# Shaping a nanobody against a halobacterial output domain

The target is a halobacterial output domain-containing protein from unclassified Halobacteriales, possibly just one domain of it.

Target sequence: MESVPGRIVGRIVNEVARETGRDPVALPPLYEIVDPDALSVVVETLDNGTVAFRYAECEVALQSGEGIDVRPVDQSGDERTGASEHLE

Starting nanobody, numbered sequentially rather than by an antibody scheme: QVQLQESGGGLVQSGGSLRLSCAASRNINTLFLVGWYRQAPGNQRELVASILRAGVVAYVDSVKGRFTISRDIAENTVYLQMNSLNPEDTAVYYCKGEARRGGETYEYWGKGTQVTVSS

All structures and binding effects here are predicted by computation, and none has been measured.

## CDR1 and CDR2 beside the target's helical residues

The binder's L33, in CDR1, rests against the target's V41 and V42. True or false: L33E changes predicted binding very little compared with the starting design?

False; predicted binding deteriorates, and the starting design remains the incumbent, the best so far. The glutamate only grazes V42, the binder's S50 loses that valine, and its R100 trades a salt bridge with target D37 for one with D35. A charged group is probably a poor partner for greasy valines.

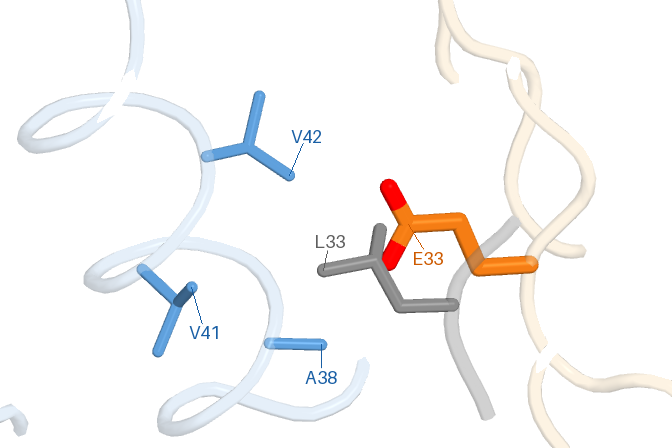
L33E is shown with target A38, V41 and V42, the old side chain in gray, the new one in orange and the target's residues in blue. Dashes in these pictures mark polar contacts in a single prediction; the discussion ignores those that don't recur across predictions.

In CDR2, the binder's A54 just brushes the target's I33. Would you expect A54S to destabilise the complex?

No, the complex is predicted to be stabilised, and A54S enters the incumbent. The serine lightly touches target I33 and V34, while the binder's F32 gains contact with target D37. A small polar group may suit this partly exposed spot, though such faint contacts do not fully explain the gain.

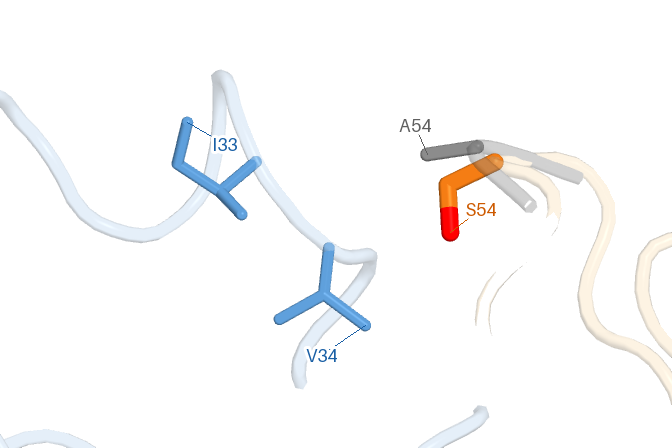
A54S is shown with target I33 and V34.

The binder's L33 now lies against target A38, V41 and V42. In your opinion, does L33F push the predicted affinity up or down?

Down, and steeply. No reliable bound arrangement emerges, so there are no new contacts to read. Phenylalanine is hydrophobic like leucine, but its rigid ring may be too bulky to fit against this helix.

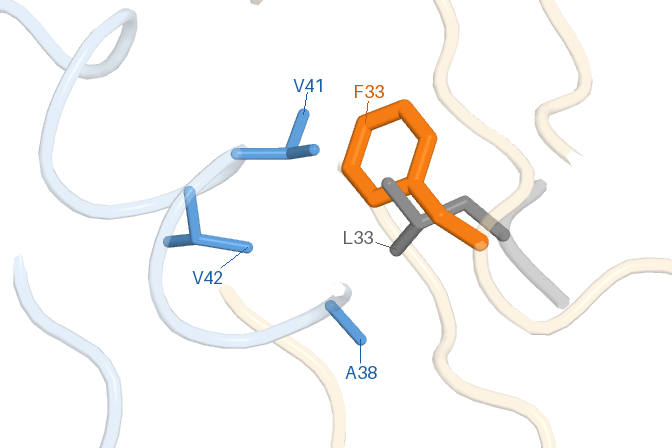
L33F is shown with target A38, V41 and V42.

The binder's S54 skims target I33 and V34. Does S54W weaken or strengthen the modelled association?

It weakens it in the model, so serine stays. The tryptophan makes fuller contact, with target V34 and D35, yet more contact brings no benefit. Its ring may crowd the loop or shield the acidic D35 from water.

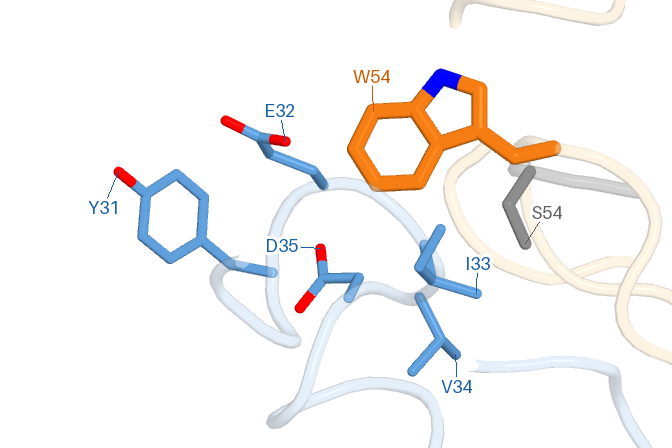
S54W is shown with target residues Y31 through D35.

## CDR2 across the target's helix and strand

The binder's V56 nestles against target V34 and F53. True or false: V56I makes very little difference to computed binding?

False; computed binding falls below the incumbent's. Isoleucine keeps the same partners, but the binder's F32 loses target D37. Valine may already fill this hydrophobic space, so that one extra carbon nudges the rest of the binder.

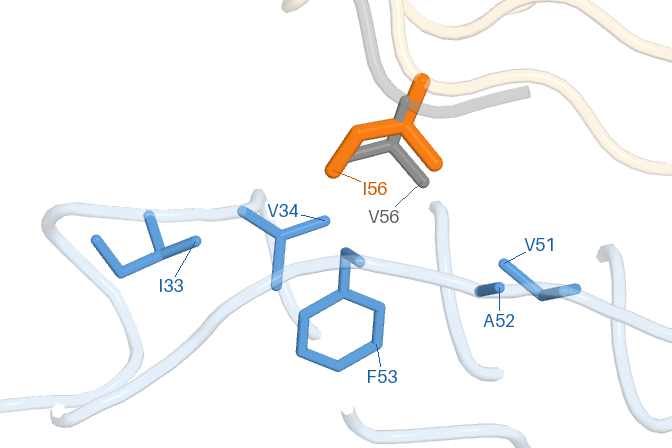
V56I is shown with nearby target residues, including V34 and F53.

The binder's L52 leans on target A38. Would you expect L52A to destabilise the complex?

Yes, the predicted destabilisation is large. Alanine hardly reaches A38, and the binder's S50 loses target V42. Removing most of the leucine probably leaves a hollow in the hydrophobic centre of the interface.

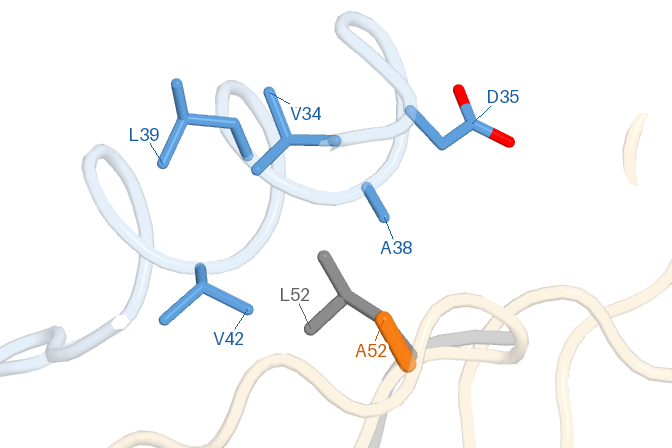
L52A is shown with nearby target residues, including A38, L39 and V42.

The binder's S50 sits against target V42. Which way do you think S50Y moves the predicted affinity?

Down. The tyrosine reaches target V42 and T45, and the binder's L52 gains V42 too. However, the binder's L33 loses V42 and its D61 loses a hydrogen bond to target T50. The ring seems to make room for itself at the expense of existing contacts.

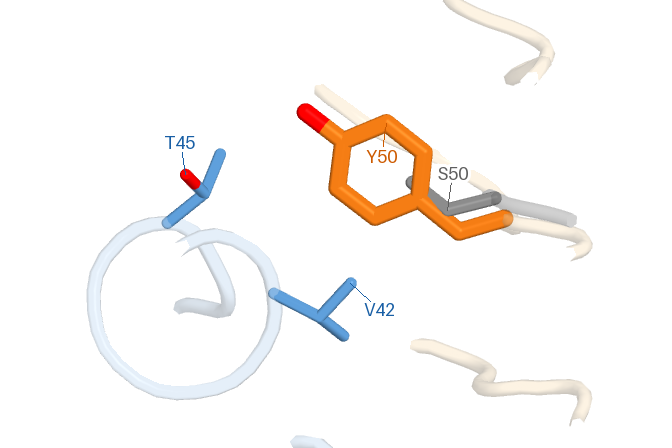
S50Y is shown with target V42 and T45.

The binder's Y59 forms a backbone-to-backbone hydrogen bond with target T50, and R100, in CDR3, forms a salt bridge with target D37. Does Y59F+R100K weaken or strengthen the modelled association?

It does neither in the model, and the incumbent stands. F59 keeps the backbone bond and K100 lies against D37 with the salt bridge intact, although the binder's S50 loses target V42. Both changes preserve the chemistry that probably matters, a backbone and a positive charge, but neither is tested alone.

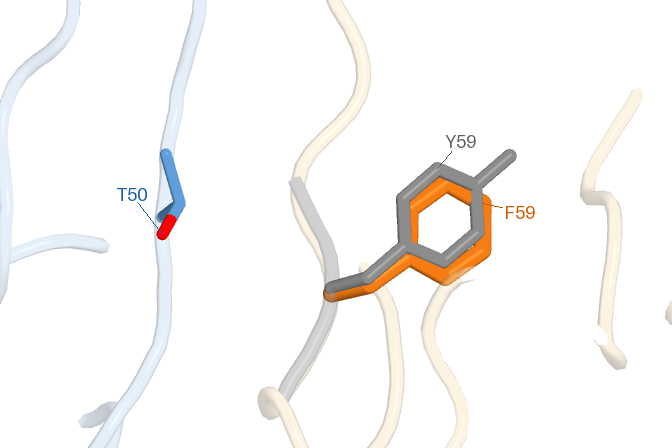
Y59F, one of the two changes, is shown with target T50.

## CDR2 along the target's strand

The binder's V57 has only glancing contact with target T50, V51 and A52. True or false: V57H leaves predicted binding much as it is?

False; predicted binding worsens. Histidine grazes the same residues, so the contacts do not explain the loss. One possibility is that valine, branched next to the backbone, better supports an extended shape alongside the target's strand.

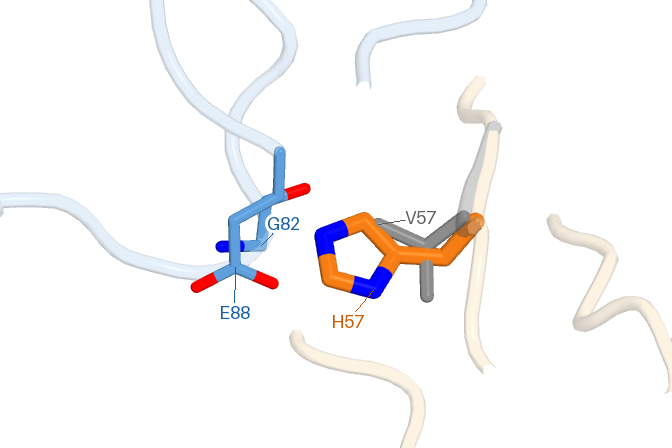
V57H is shown with target G82 and E88, the old binder laid onto the new pose.

The binder's S50 touches target V42, and its Y59 bonds to the backbone of target T50. Would you expect S50R+Y59L to destabilise the complex?

Yes, severely, according to the prediction. The binder shifts, with R50 hydrogen-bonding to target T45 and L59 keeping the backbone bond. Its V57 gains packing and a backbone bond with target A52, and its L52 gains target V42. But binder L33 loses target V41 and V42, and F32 loses target D37. A long arginine may pry CDR1 off the helix, though Y59L could share the blame.

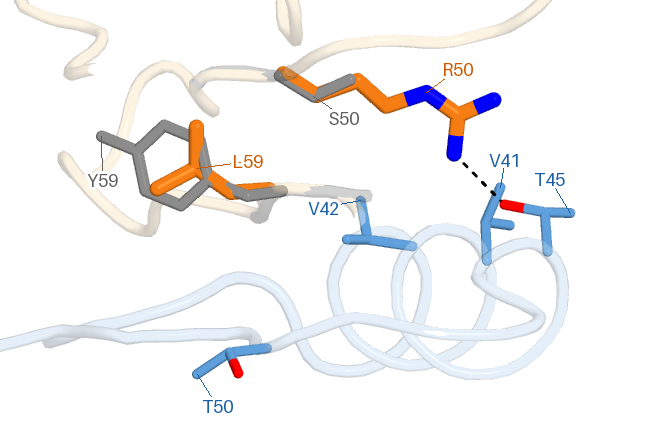
S50R+Y59L is shown with target V41, V42, T45 and T50, the old binder laid onto the new pose.

The binder's A58 presses against target V51. Would you say A58G pushes the predicted affinity up or down?

Up, and A58G joins A54S in the incumbent. The glycine lightly touches target L46, T50 and V51, and the binder's D61 gains contact with target G49. Losing the methyl group may let this stretch of backbone settle more comfortably against the target's strand.

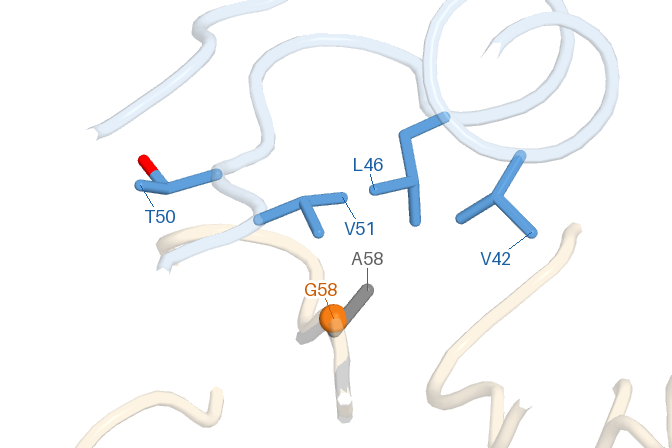
A58G is shown with target V42, L46, T50 and V51.

## CDR3 and the flanks of CDR2

The binder's Y59 holds its backbone bond to target T50, while E98, in CDR3, just reaches target V41. Does Y59W+E98G weaken or strengthen the modelled association?

The modelled association weakens. W59 keeps the bond and G98 has no lasting contact with the target, but the binder moves and its L33 loses target A38. Either the larger ring or a more flexible CDR3 could be responsible, and this step cannot separate them.

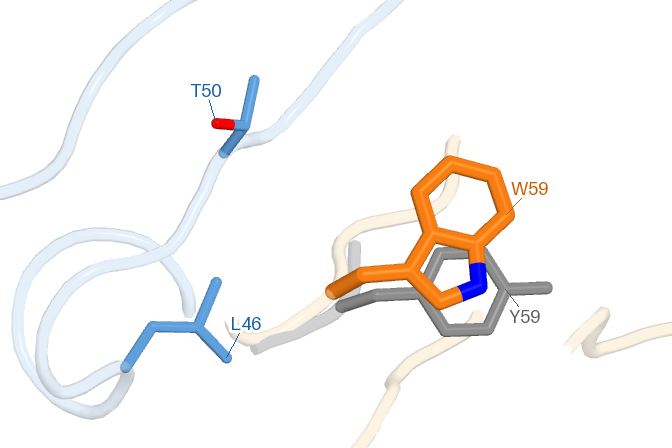
Y59W, one of the two changes, is shown with target L46 and T50.

The binder's E98 still sits at the fringe of target V41. True or false: E98W alone changes computed binding very little?

False; computed binding declines. Tryptophan packs against V41, and the binder's L52 gains target V34. Meanwhile binder L33 loses target A38, and D61 loses both its contact with target G49 and a hydrogen bond to T50. Bulk at this edge may strain contacts across the interface.

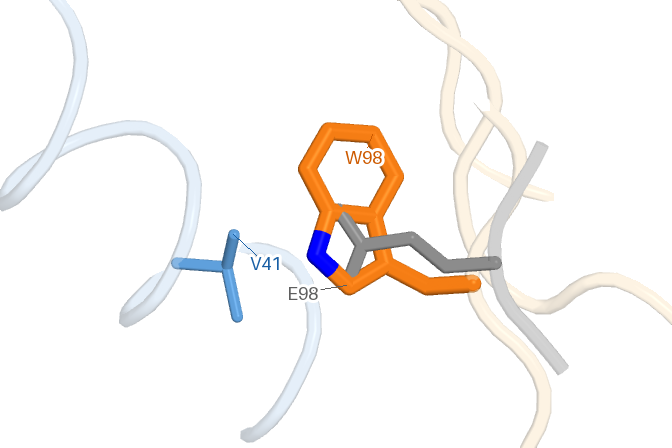
E98W is shown with target V41.

The binder's L52 is tucked against target A38 and L39. Would you expect L52H to destabilise the complex?

Yes, the complex is predicted to be less stable. Histidine contacts target A38 and V41, and the binder slides so that its V56 meets target A38, L39 and V42. Binder F32 and L33 both lose A38, and S50 loses V42. Together with L52A, this suggests the site needs both leucine's size and its nonpolar character.

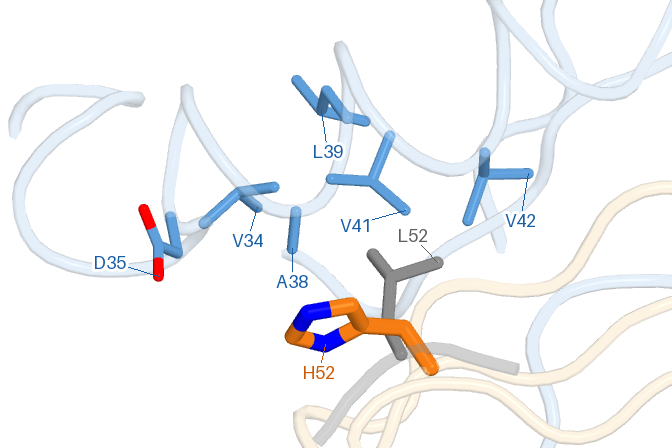
L52H is shown with nearby target residues, including A38, L39, V41 and V42.

The binder's V57 skirts target T50, V51 and A52. What is your view: does V57Y send the predicted affinity up or down?

Far down, with no trustworthy placement of the binder on the target. As with histidine, a ring seems unwelcome here, perhaps because it disturbs the way CDR2 lies along the strand. A lightly touching residue can still matter.

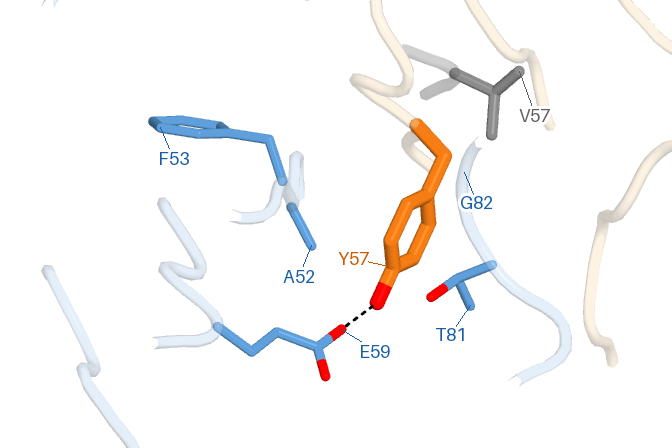
V57Y is shown with target A52, F53, E59, T81 and G82.

With the binder's V57 again in light contact with target T50, V51 and A52, does V57I weaken or strengthen the modelled association?

It does neither in the model, so valine is kept. Isoleucine makes the same faint contacts. It shares valine's branching, which histidine and tyrosine lack, supporting the idea that shape counts most at this position.

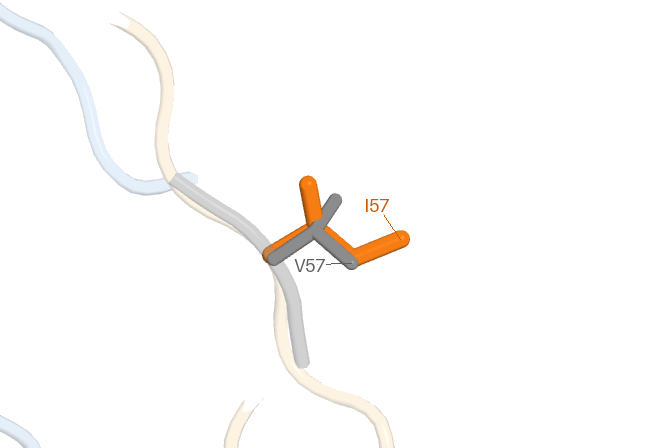
V57I is shown with no target residue close enough to be drawn.

## The patch around target V41 and V42

The binder's L33 covers target A38, V41 and V42, and its S50 also meets V42. True or false: L33P+S50G has very little effect on predicted binding?

True; predicted binding is about level, and the incumbent holds. Proline keeps leucine's partners, glycine only brushes V42, and the binder's L52 gains target V34 and V42. In exchange, binder F32 loses target A38, and D61 loses target G49 and a hydrogen bond to T50. Compact residues appear tolerated, at least together, with gains perhaps offsetting losses.

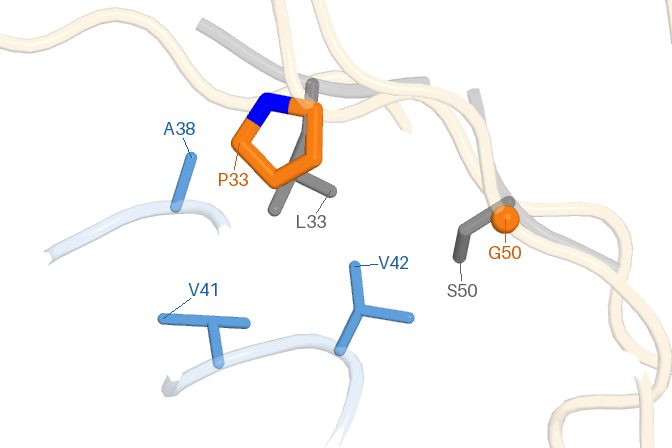
L33P+S50G is shown with target A38, V41 and V42.

The binder's L33 lies on target A38, V41 and V42, while its E98 grazes V41. Would you expect L33I+E98D to destabilise the complex?

No, the prediction is a more stable complex, and both changes enter the incumbent. The binder's I33 keeps the same partners, D98 makes no persistent target contact, and R100 gains a salt bridge with target D35. Isoleucine may fit the helix better, or the shorter acid may help reposition CDR3. Neither change can be credited alone.

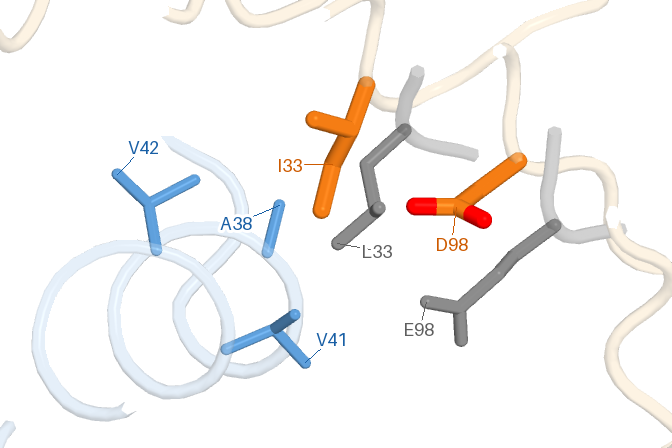
L33I+E98D is shown with target A38, V41 and V42.

## The whole interface

The best design carries L33I+A54S+A58G+E98D. It is predicted to bind far better than the starting nanobody, and its interface is modelled with confidence.

Final sequence: QVQLQESGGGLVQSGGSLRLSCAASRNINTLFIVGWYRQAPGNQRELVASILRSGVVGYVDSVKGRFTISRDIAENTVYLQMNSLNPEDTAVYYCKGDARRGGETYEYWGKGTQVTVSS

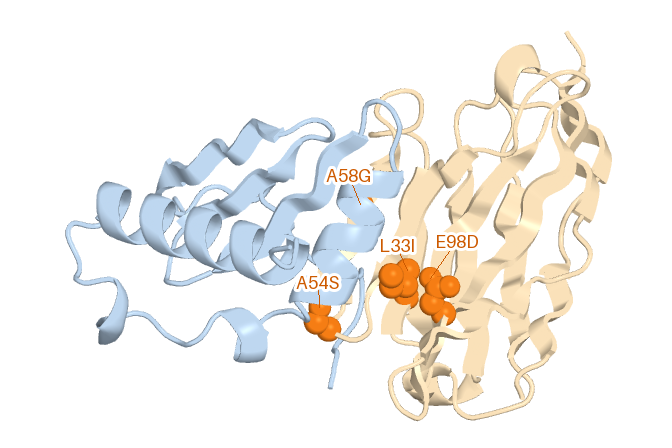
The final complex is shown with the target in pale blue, the binder in pale orange and the side chains that differ from the start as orange spheres.

So what does this target want from a binder?

The predictions favor a snug, nonpolar cover for the target's A38, L39, V41 and V42. The binder's I33 and L52 supply most of it, helped by F32 and a small residue at 50. Binder V56 meets target V34 and F53, while framework Y37 and L47 rest on target T45, with L47 also reaching L46.

Along the target's strand and the adjoining loop, the favored design makes backbone hydrogen bonds from binder Y59 to target T50 and from binder D61 to target N48, with D61 also bonding to T50. The predictions prefer glycine at binder position 58, valine or isoleucine at 57, and serine at 54. A positive side chain at 100 pairs with the target's acidic residues, D37 at the start and D35 in the best design.

The predictions disfavor an acid at binder position 33, alanine or histidine at 52, and even slightly more bulk at 56. Above all, they discourage large side chains added to gain contact: the rings tried at 33, 50, 54, 57 and 98 all lower predicted binding.